Designing a nanobody against a PhiH1 repressor-like protein

The target is a PhiH1 repressor-like protein from Halobacteria, possibly a single domain of it.

Target sequence: MKPVDDQILELMRDEGNLTPRAVDDFGVAVSDYAGDRFSVLRRYGLVERISRGLYRLTDDGRAYLDEELDAAELEPVE

Starting nanobody sequence: QVQLVETGGGLVQAGGSLRLSCAASGNTDSIFASGWYRQAPGKQRELVAAINTNDLTGYADSVQGRFTISRDNAKNAVYLQMNSLTPEDTAVYFCNAEVDDPDRPGFSIKYWGQGTQVTVSS

Predicted structure:
């Protein structure tokens, strides 16, 4: 997890479902970099892909932002 | 339509440096972001670095601090300065450019170059 990952999740909570292009347009991360971070966030179960290039915040993603501790307490495989 | 041509690849010893260039032509005013990817034999293509027209950048963890992406808007060019190279950096490097998809608001179209080989010997 990186600081930009929290920013993407917060943006999704505020704005709704996002594409990497939309993350770029909001000035949070360059489009291809945001796409790479979406893949990571999906592996943690914090977002899900609802169609090619379009992502939605999951219930776990909302819980992470609202009530969970920081990213270091997510179950990293390592 | 956008065409991309990579140059600057080659053979270099570990610890060395290379600078890759990506020249864009065609409808270059429509490009909002560019990037470098690489693919080693038997591996998936991976993002190396990305930059947008506001000069925001992002880097893969494996290259952070060693590689620098930059652009020259007047030349329609994007560069990748690669320092402190190791054999793990050996791959074909591809540049891409992203353009807004006129048929799908909020989505983009990616254009790719043909790739340039970088080989780092120990």
């Amino acid at each position: 997890m990186k600081p930009v990952d929290d920013q993407i999740l917060e943006l999704m909570r505020d704005e709704g479902n996002l594409t990497p292009r939309a993350v770029d347009d909001f000035g949070v991360a360059v489009s291809d970099y945001a796409g790479d971070r979406f893949s990571v966030l999906r592996r943690y179960g914090l977002v899900e892909r609802i169609s090619r290039g379009l992502y939605r915040l999951t219930d776990d993603g909302r819980a992470y932002l609202d009530e969970e501790l920081d990213a270091a307490e997510l179950e990293p495989v390592e | 339509q956008v065409q991309l041509v990579e140059t600057g690849g080659g053979l270099v010893q570990a610890g060395g440096s290379l600078r890759l260039s990506c020249a864009a032509s065609g409808n270059t005013d429509s490009i909002f972001a560019s990037g470098w990817y690489r693919q080693a034999p038997g591996k998936q293509r991976e993002l190396v670095a990305a930059i947008n027209t506001n000069d925001l950048t992002g880097y893969a963890d494996s290259v952070q601090g060693r590689f620098t992406i930059s652009r020259d808007n007047a030349k329609n060019a994007v560069y990748l300065q690669m320092n402190s190279l190791t054999p793990e950096d050996t791959a074909v490097y591809f540049c891409n450019a992203e353009v807004d998809d006129p048929d799908r608001p909020g989505f983009s179209i990616k254009y790719w170059g043909q790739g340039t080989q970088v080989t780092v010997s120990s």

The site spans a helical surface bearing Arg21, Asp24, Ser31, Asp32 and Tyr33, the loop holding Ala29 and Val30, and a neighbouring patch around Thr19, Arg52 and Gly53. Numbering runs sequentially along each chain and follows no antibody scheme. All structures and outcomes here are computer predictions, not measurements.

Each mutant is built on and compared with the working design, the best so far. Replacements are always in the nanobody, and the residues they contact are the target's.

1. What comes of changing isoleucine 51 to valine, threonine 57 to serine, aspartate 100 to glutamate and phenylalanine 107 to leucine? Ile51 and Thr57 graze the target's Val30, Asp100 forms a salt bridge with Arg21, and Phe107 rests on Thr19 and Gly53. The mutant is predicted to weaken binding greatly. Glu100 keeps the bridge and the Val30 contacts stay light, but Leu107 has no stable partner, making the lost ring the likeliest cause.

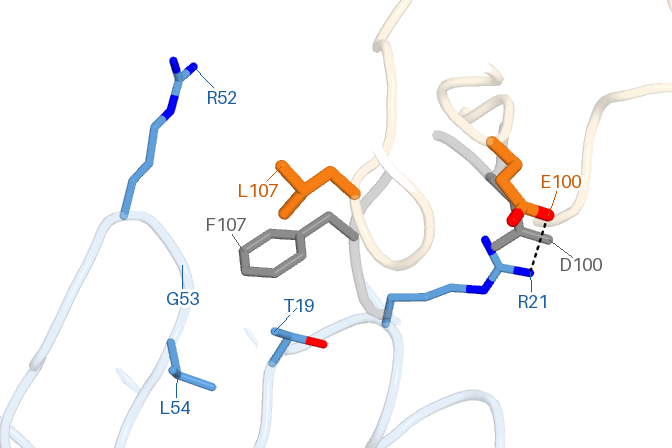
Phenylalanine 107 to leucine and aspartate 100 to glutamate near Thr19, Arg21 and Gly53, with old side chains gray, new ones orange and target residues blue. In every panel, a dashed line is a polar contact in that particular model; the text goes by what most predictions agree on, which may be fewer bonds.

2. How does the design respond to glycine 58 to serine with phenylalanine 107 to tryptophan? Gly58 brushes the target's Val30 and Tyr33, while Phe107 covers Thr19 and Gly53. The pair is expected to hurt. Ser58 gains a hydrogen bond to the Val30 backbone, but Trp107 shifts onto Arg52, and the nanobody's Gly106 loses its backbone bond to Thr19. The larger ring may displace CDR3.

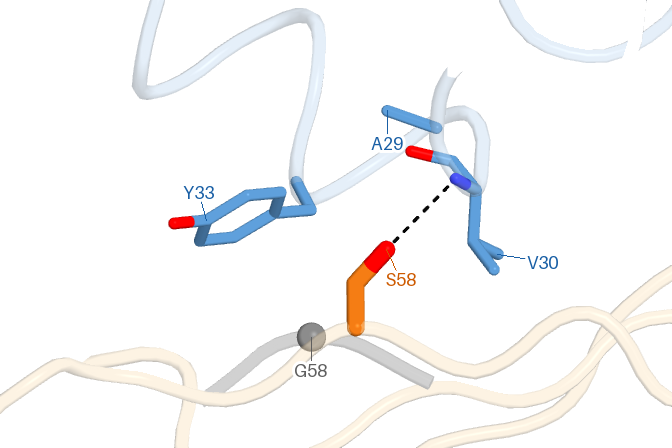
Glycine 58 to serine beside the target's Ala29, Val30 and Tyr33.

3. What about alanine 33 to serine, in CDR1? Ala33 lies at the fringe of the target's Asp24 and Val30. The predicted effect is positive, and Ser33 enters the working design. It also skims Ser31 and Asp32, while the nanobody's Arg104 bonds to the Arg52 backbone and Phe107 reaches Leu54. A small hydroxyl may suit these polar surroundings, though it makes no clear bond itself.

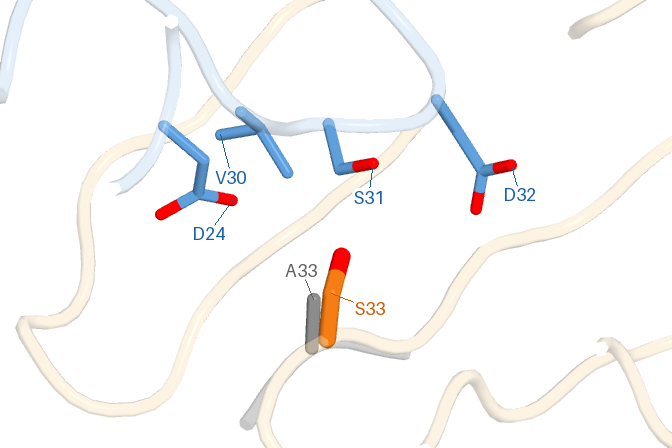
Alanine 33 to serine among the target's Asp24, Val30, Ser31 and Asp32.

4. What does glycine 35 to leucine do? Gly35 only just meets the target's Asp32. This replacement is expected to hurt badly, and no reliable binding arrangement emerges. Leucine probably crowds the space where Asp32 meets its polar partners on the nanobody.

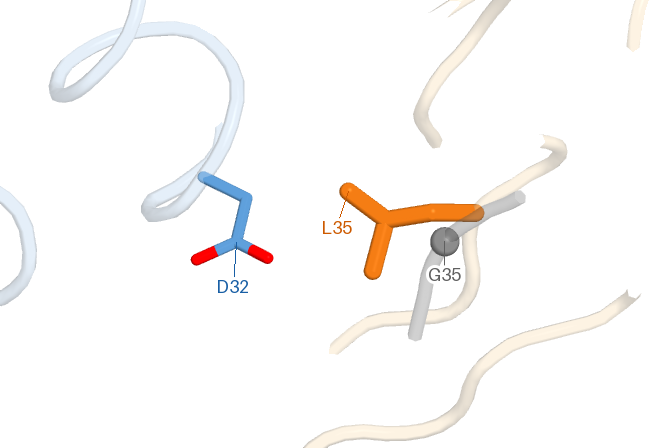
Glycine 35 to leucine next to the target's Asp32.

5. How does serine 34 to lysine fare? Ser34 also makes marginal contact with the target's Asp32. Lysine is predicted to weaken binding. It forms no salt bridge or other lasting contact, so its side chain probably points away from the acid. The contacts leave the loss unexplained.

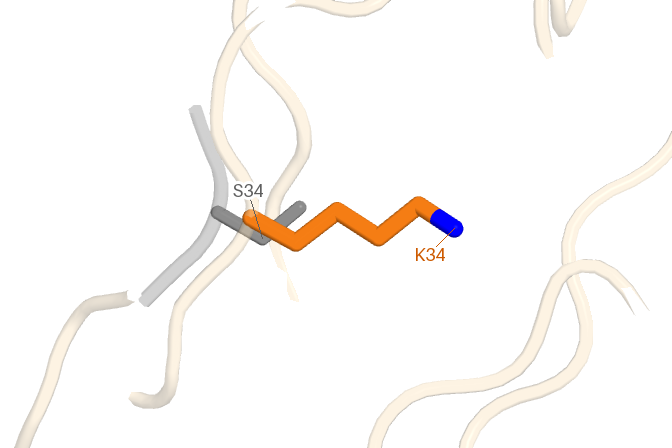
Serine 34 to lysine, with no target residue close enough to draw.

6. What happens with phenylalanine 107 to leucine alone? The ring now lies against the target's Thr19, Gly53 and Leu54. The predicted effect is strongly negative. Leu107 merely grazes Arg52, and the nanobody's Arg104 loses its backbone partner there. A flat ring apparently covers this patch better than a branched chain, which could account for the first mutant too.

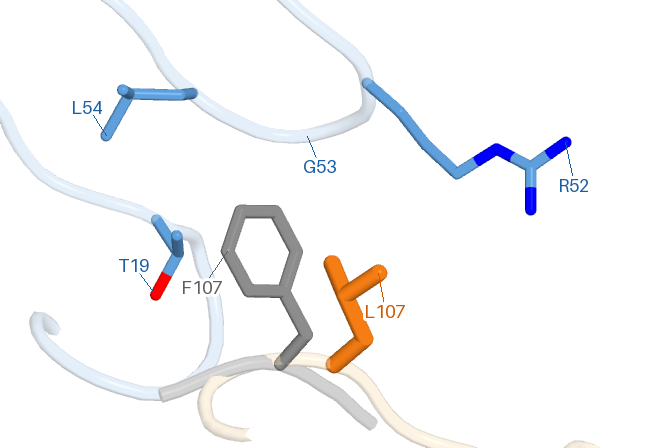
Phenylalanine 107 to leucine by the target's Thr19, Arg52, Gly53 and Leu54.

7. What follows from serine 33 to valine, alanine 50 to tyrosine, asparagine 52 to histidine and aspartate 100 to tyrosine? Ser33, Ala50 and Asn52 surround the target's Val30, with Asn52 bonding to Asp24, and Asp100 pairs with Arg21. The set is predicted to weaken binding severely, leaving no dependable complex. Crowding around Val30 is plausible, but no single replacement can be blamed.

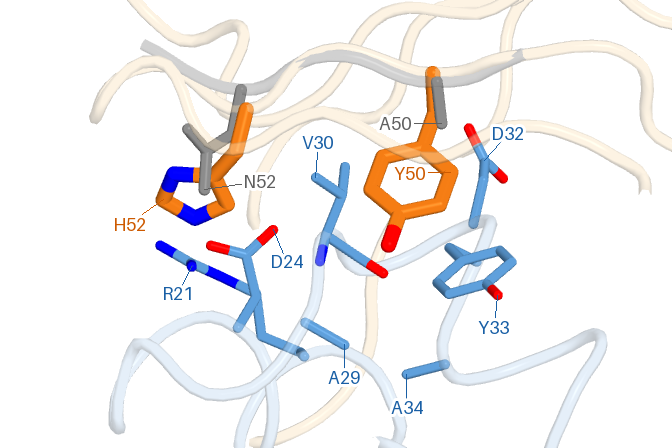
Alanine 50 to tyrosine and asparagine 52 to histidine, laid onto the earlier design's pose near Asp24, Val30 and Tyr33.

8. How do phenylalanine 32 to tryptophan and serine 33 to lysine work together? Phe32 leans on the target's Arg21, Asp24 and Ser31, and Ser33 makes light contacts beside it. They are expected to hurt considerably, and the nanobody finds no convincing placement. Both side chains grow, perhaps beyond the room available to CDR1.

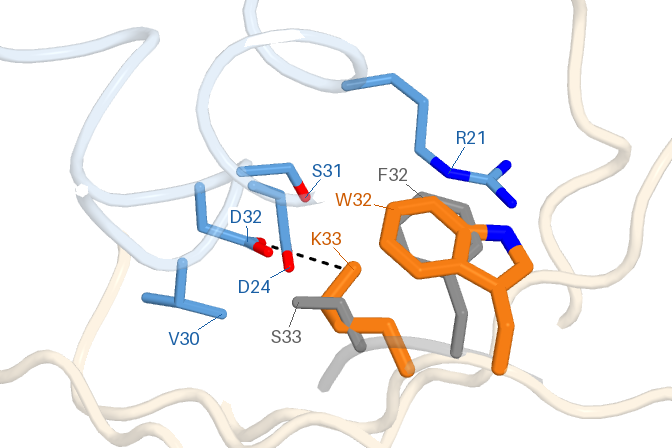
Phenylalanine 32 to tryptophan and serine 33 to lysine near the target's Arg21, Asp24 and Ser31.

9. What results from phenylalanine 32 to histidine, glycine 58 to asparagine, glycine 106 to tyrosine and phenylalanine 107 to tyrosine? Phe32 contacts the target's Arg21, Asp24 and Ser31, Gly58 brushes Val30 and Tyr33, Gly106 bonds through its backbone to Thr19, and Phe107 covers Thr19, Gly53 and Leu54. The combination is predicted to strengthen binding and becomes the working design. His32 hydrogen-bonds to Arg21, Asn58 to the Val30 backbone, and Tyr106 still to Thr19. Tyr107 stays on Thr19 and Gly53 and takes over from Arg104 in bonding to the Arg52 backbone. Adding polar bonds while keeping a ring probably helps, though the credit cannot be divided.

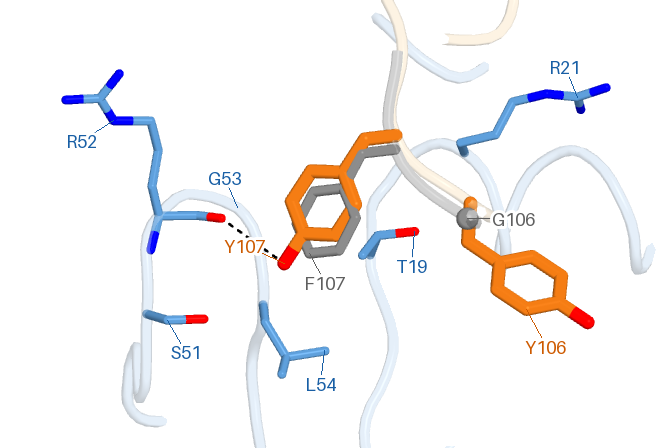
Phenylalanine 107 to tyrosine and glycine 106 to tyrosine by the target's Thr19, Arg21, Arg52 and Gly53.

10. What is the effect of serine 34 to arginine, isoleucine 51 to tyrosine, leucine 56 to phenylalanine and asparagine 96 to glycine? Ser34 and Ile51 make slight contacts, Leu56 rests on the target's Ala29 and Val30, and Asn96 bonds to Asp32. The predicted effect is sharply negative, with no trustworthy pose. Removing an Asp32 partner, adding bulk, or both could be responsible.

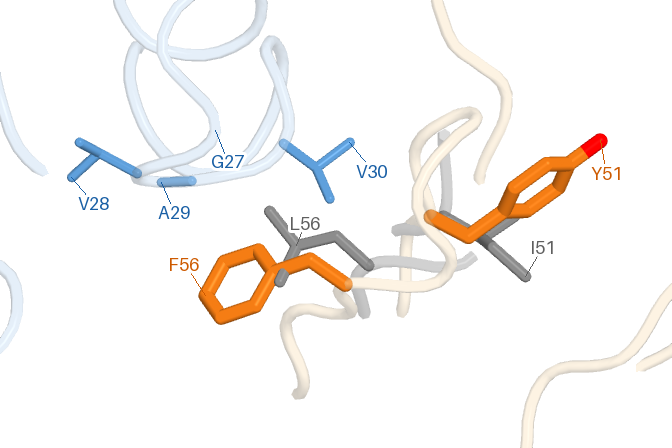
Leucine 56 to phenylalanine and isoleucine 51 to tyrosine, laid onto the earlier design's pose beside Ala29 and Val30.

11. Where do asparagine 58 to aspartate and aspartate 100 to tyrosine lead? Asn58 bonds to the target's Val30 backbone and lies against Tyr33, while Asp100 pairs with Arg21. These replacements are expected to hurt. Asp58 preserves the backbone bond, but Tyr100 only rests on Arg21, and His32 stops bonding to it. The lost charge pair is the more obvious suspect.

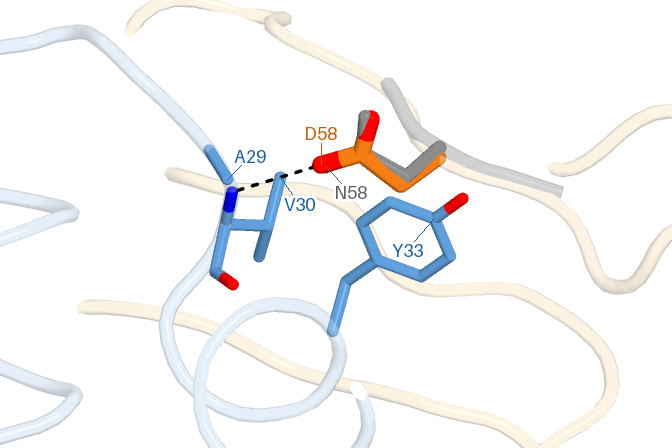
Asparagine 58 to aspartate beside the target's Ala29, Val30 and Tyr33.

12. What does proline 105 to tyrosine bring? Pro105, in CDR3, has no consistent contact with the target. Predicted binding is essentially unchanged, and the working design keeps proline. Tyr105 finds no partner either, suggesting that it faces solvent. Neighbouring Tyr106 gains a bond to the target's Asp25, without evident benefit.

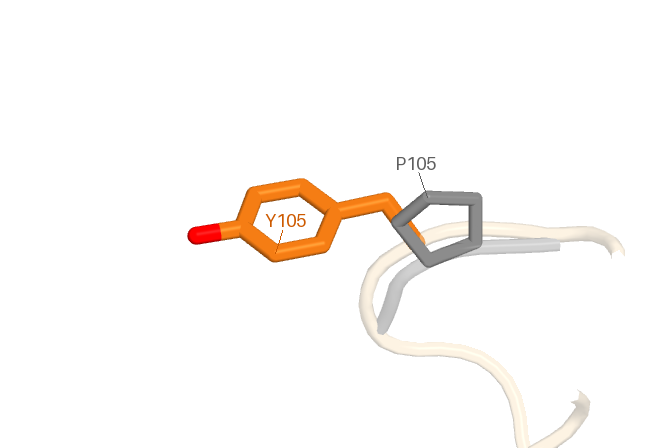
Proline 105 to tyrosine, with no target residue near enough to show.

13. And asparagine 52 to methionine? Asn52, in CDR2, hydrogen-bonds to the target's Asp24 and sits against Val30. Methionine is predicted to weaken binding drastically, and no credible complex forms. It is longer and cannot donate a side-chain hydrogen bond, so this spot probably needs a compact polar group.

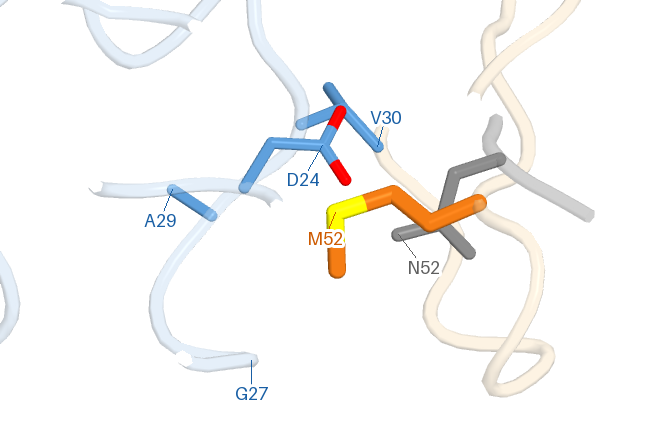
Asparagine 52 to methionine near the target's Asp24, Ala29 and Val30.

14. How does aspartate 100 to tryptophan compare? Asp100 supplies the salt bridge to the target's Arg21. The predicted effect is negative. Trp100 lies against Arg21 and Asp25, but His32 loses Arg21 and Tyr106 loses its Thr19 bond. As with tyrosine, a large ring seems a poor substitute for the charge pair.

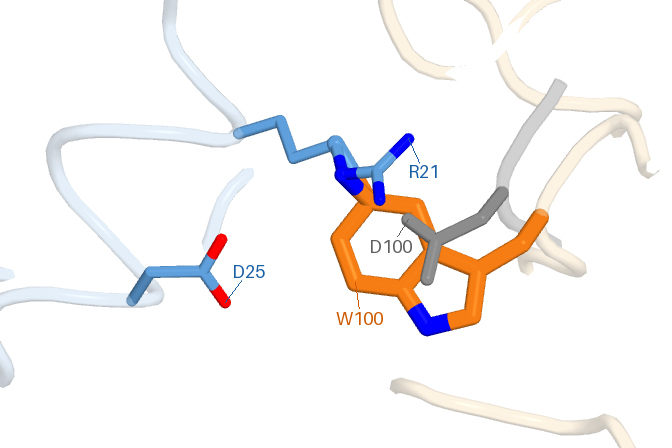
Aspartate 100 to tryptophan beside the target's Arg21 and Asp25.

15. What comes of leucine 56 to tyrosine with tyrosine 107 to serine? Leu56 covers the target's Ala29 and Val30, and Tyr107 engages Thr19, Gly53 and the Arg52 backbone. The pair is expected to hurt a great deal. Tyr56 keeps only Val30, and Ser107 loses hold of the target. This fits a need for the ring at 107, although Tyr56 may contribute.

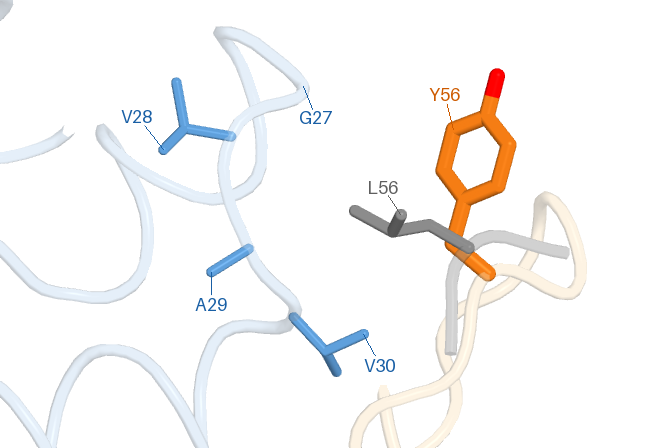
Leucine 56 to tyrosine along the target's loop from Gly27 to Val30.

16. What happens with glutamate 98 to asparagine and arginine 104 to lysine? Glu98 bonds to the target's Ser31 but sits close to the similarly charged Asp32, and Arg104 grazes Arg52. This mutant is expected to help and is carried forward as the working design. Asn98 hydrogen-bonds to Asp32, Lys104 has no regular contact, and His32 loses its bond to Arg21. Trading repulsion for a hydrogen bond is the likely gain, though neither replacement is tested alone.

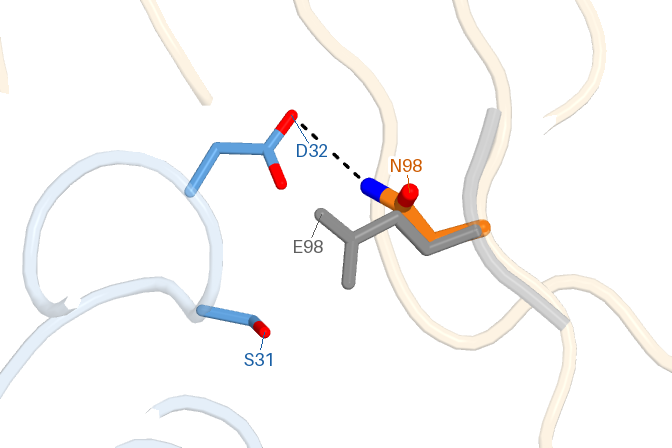
Glutamate 98 to asparagine beside the target's Ser31 and Asp32.

17. How does the design take serine 33 to valine, asparagine 96 to threonine, tyrosine 106 to methionine and lysine 110 to tyrosine? Ser33 skims the target's Asp24, Val30 and Ser31, Tyr106 contacts Thr19 and Ala22, and Asn96 and Lys110 hold Asp32 by hydrogen bond and salt bridge. The predicted effect is heavily negative, and no reliable arrangement is found. Disturbing the partners of Asp32 is one plausible cause among several.

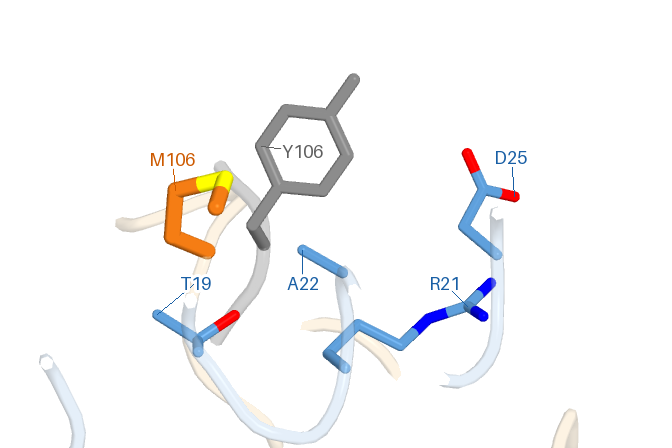
Tyrosine 106 to methionine, laid onto the earlier design's pose near Thr19, Arg21, Ala22 and Asp25.

18. What about isoleucine 51 to phenylalanine with asparagine 98 to arginine? Ile51 brushes the target's Val30, and Asn98 bonds to Asp32. Together they are predicted to weaken binding. Arg98 does form a salt bridge with Asp32, and Phe51 still brushes Val30, so the contacts do not explain the loss. Either larger side chain might strain its surroundings.

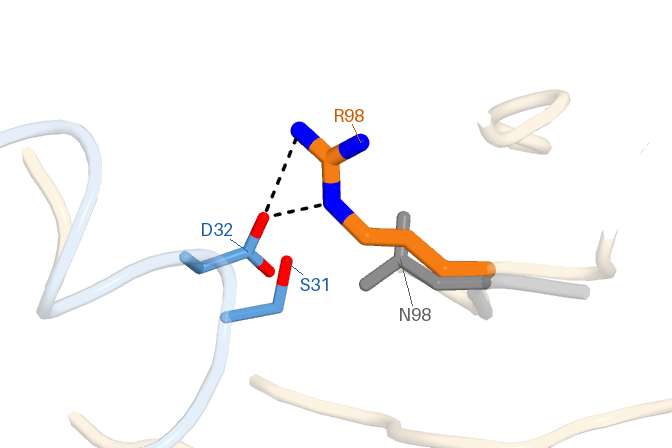
Asparagine 98 to arginine by the target's Ser31 and Asp32.

19. What do serine 33 to asparagine and asparagine 98 to histidine do? Ser33 lightly meets the target's Asp24, Val30 and Ser31, while Asn98 bonds to Asp32. The mutant is expected to hurt substantially. His98 keeps that bond and Asn33 presses on Val30, but Tyr106 loses its Thr19 bond and Tyr107 leaves Gly53. Extra bulk at the centre may shift CDR3 off its patch.

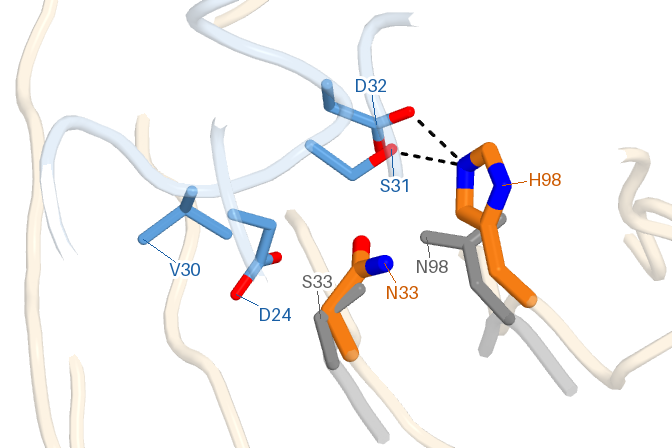
Serine 33 to asparagine and asparagine 98 to histidine near the target's Asp24, Val30, Ser31 and Asp32.

The best design overall is mutant 16, carrying His32, Ser33, Asn58, Asn98, Lys104, Tyr106 and Tyr107. It is predicted to bind far more strongly than the starting nanobody, and its modelled interface is confident.

Final sequence: QVQLVETGGGLVQAGGSLRLSCAASGNTDSIHSSGWYRQAPGKQRELVAAINTNDLTNYADSVQGRFTISRDNAKNAVYLQMNSLTPEDTAVYFCNANVDDPDKPYYSIKYWGQGTQVTVSS

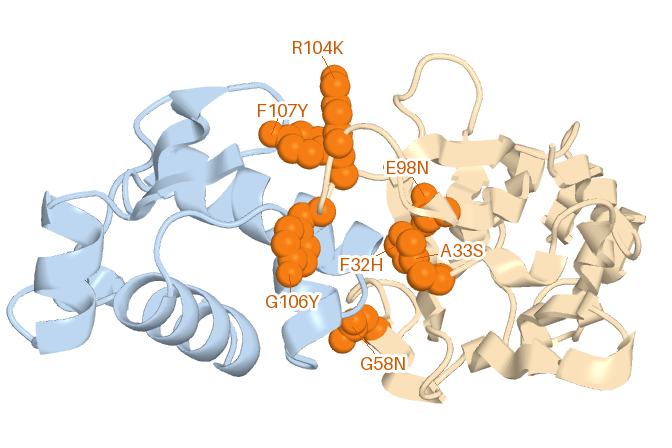
The final complex, with the target pale blue, the nanobody pale orange and side chains that differ from the start as orange spheres.

The predictions favor surrounding the target's Asp32 with hydrogen-bond donors and a positive charge, supplied by the nanobody's Tyr37, Asn96, Asn98 and Lys110, with a neutral amide at 98. They favor an acid at 100 for the target's Arg21, asparagine at 52 for Asp24, and a phenylalanine or tyrosine ring at 107 over Thr19 and Gly53. Around the target's Val30, the preferred design has compact Ala50 and Leu56, with Asn58 bonding to the backbone. Framework residues complete the interface, Leu47 lying against the target's Tyr33 and Asp61 pairing with Lys2.

The predictions argue against leucine at 35, lysine at 34, methionine at 52, large rings at 100 and removal of the ring at 107. Anything larger than serine at 33 also looks risky, though such residues are tested only in combinations. Near the centre of this site, small polar side chains generally fare better than added bulk.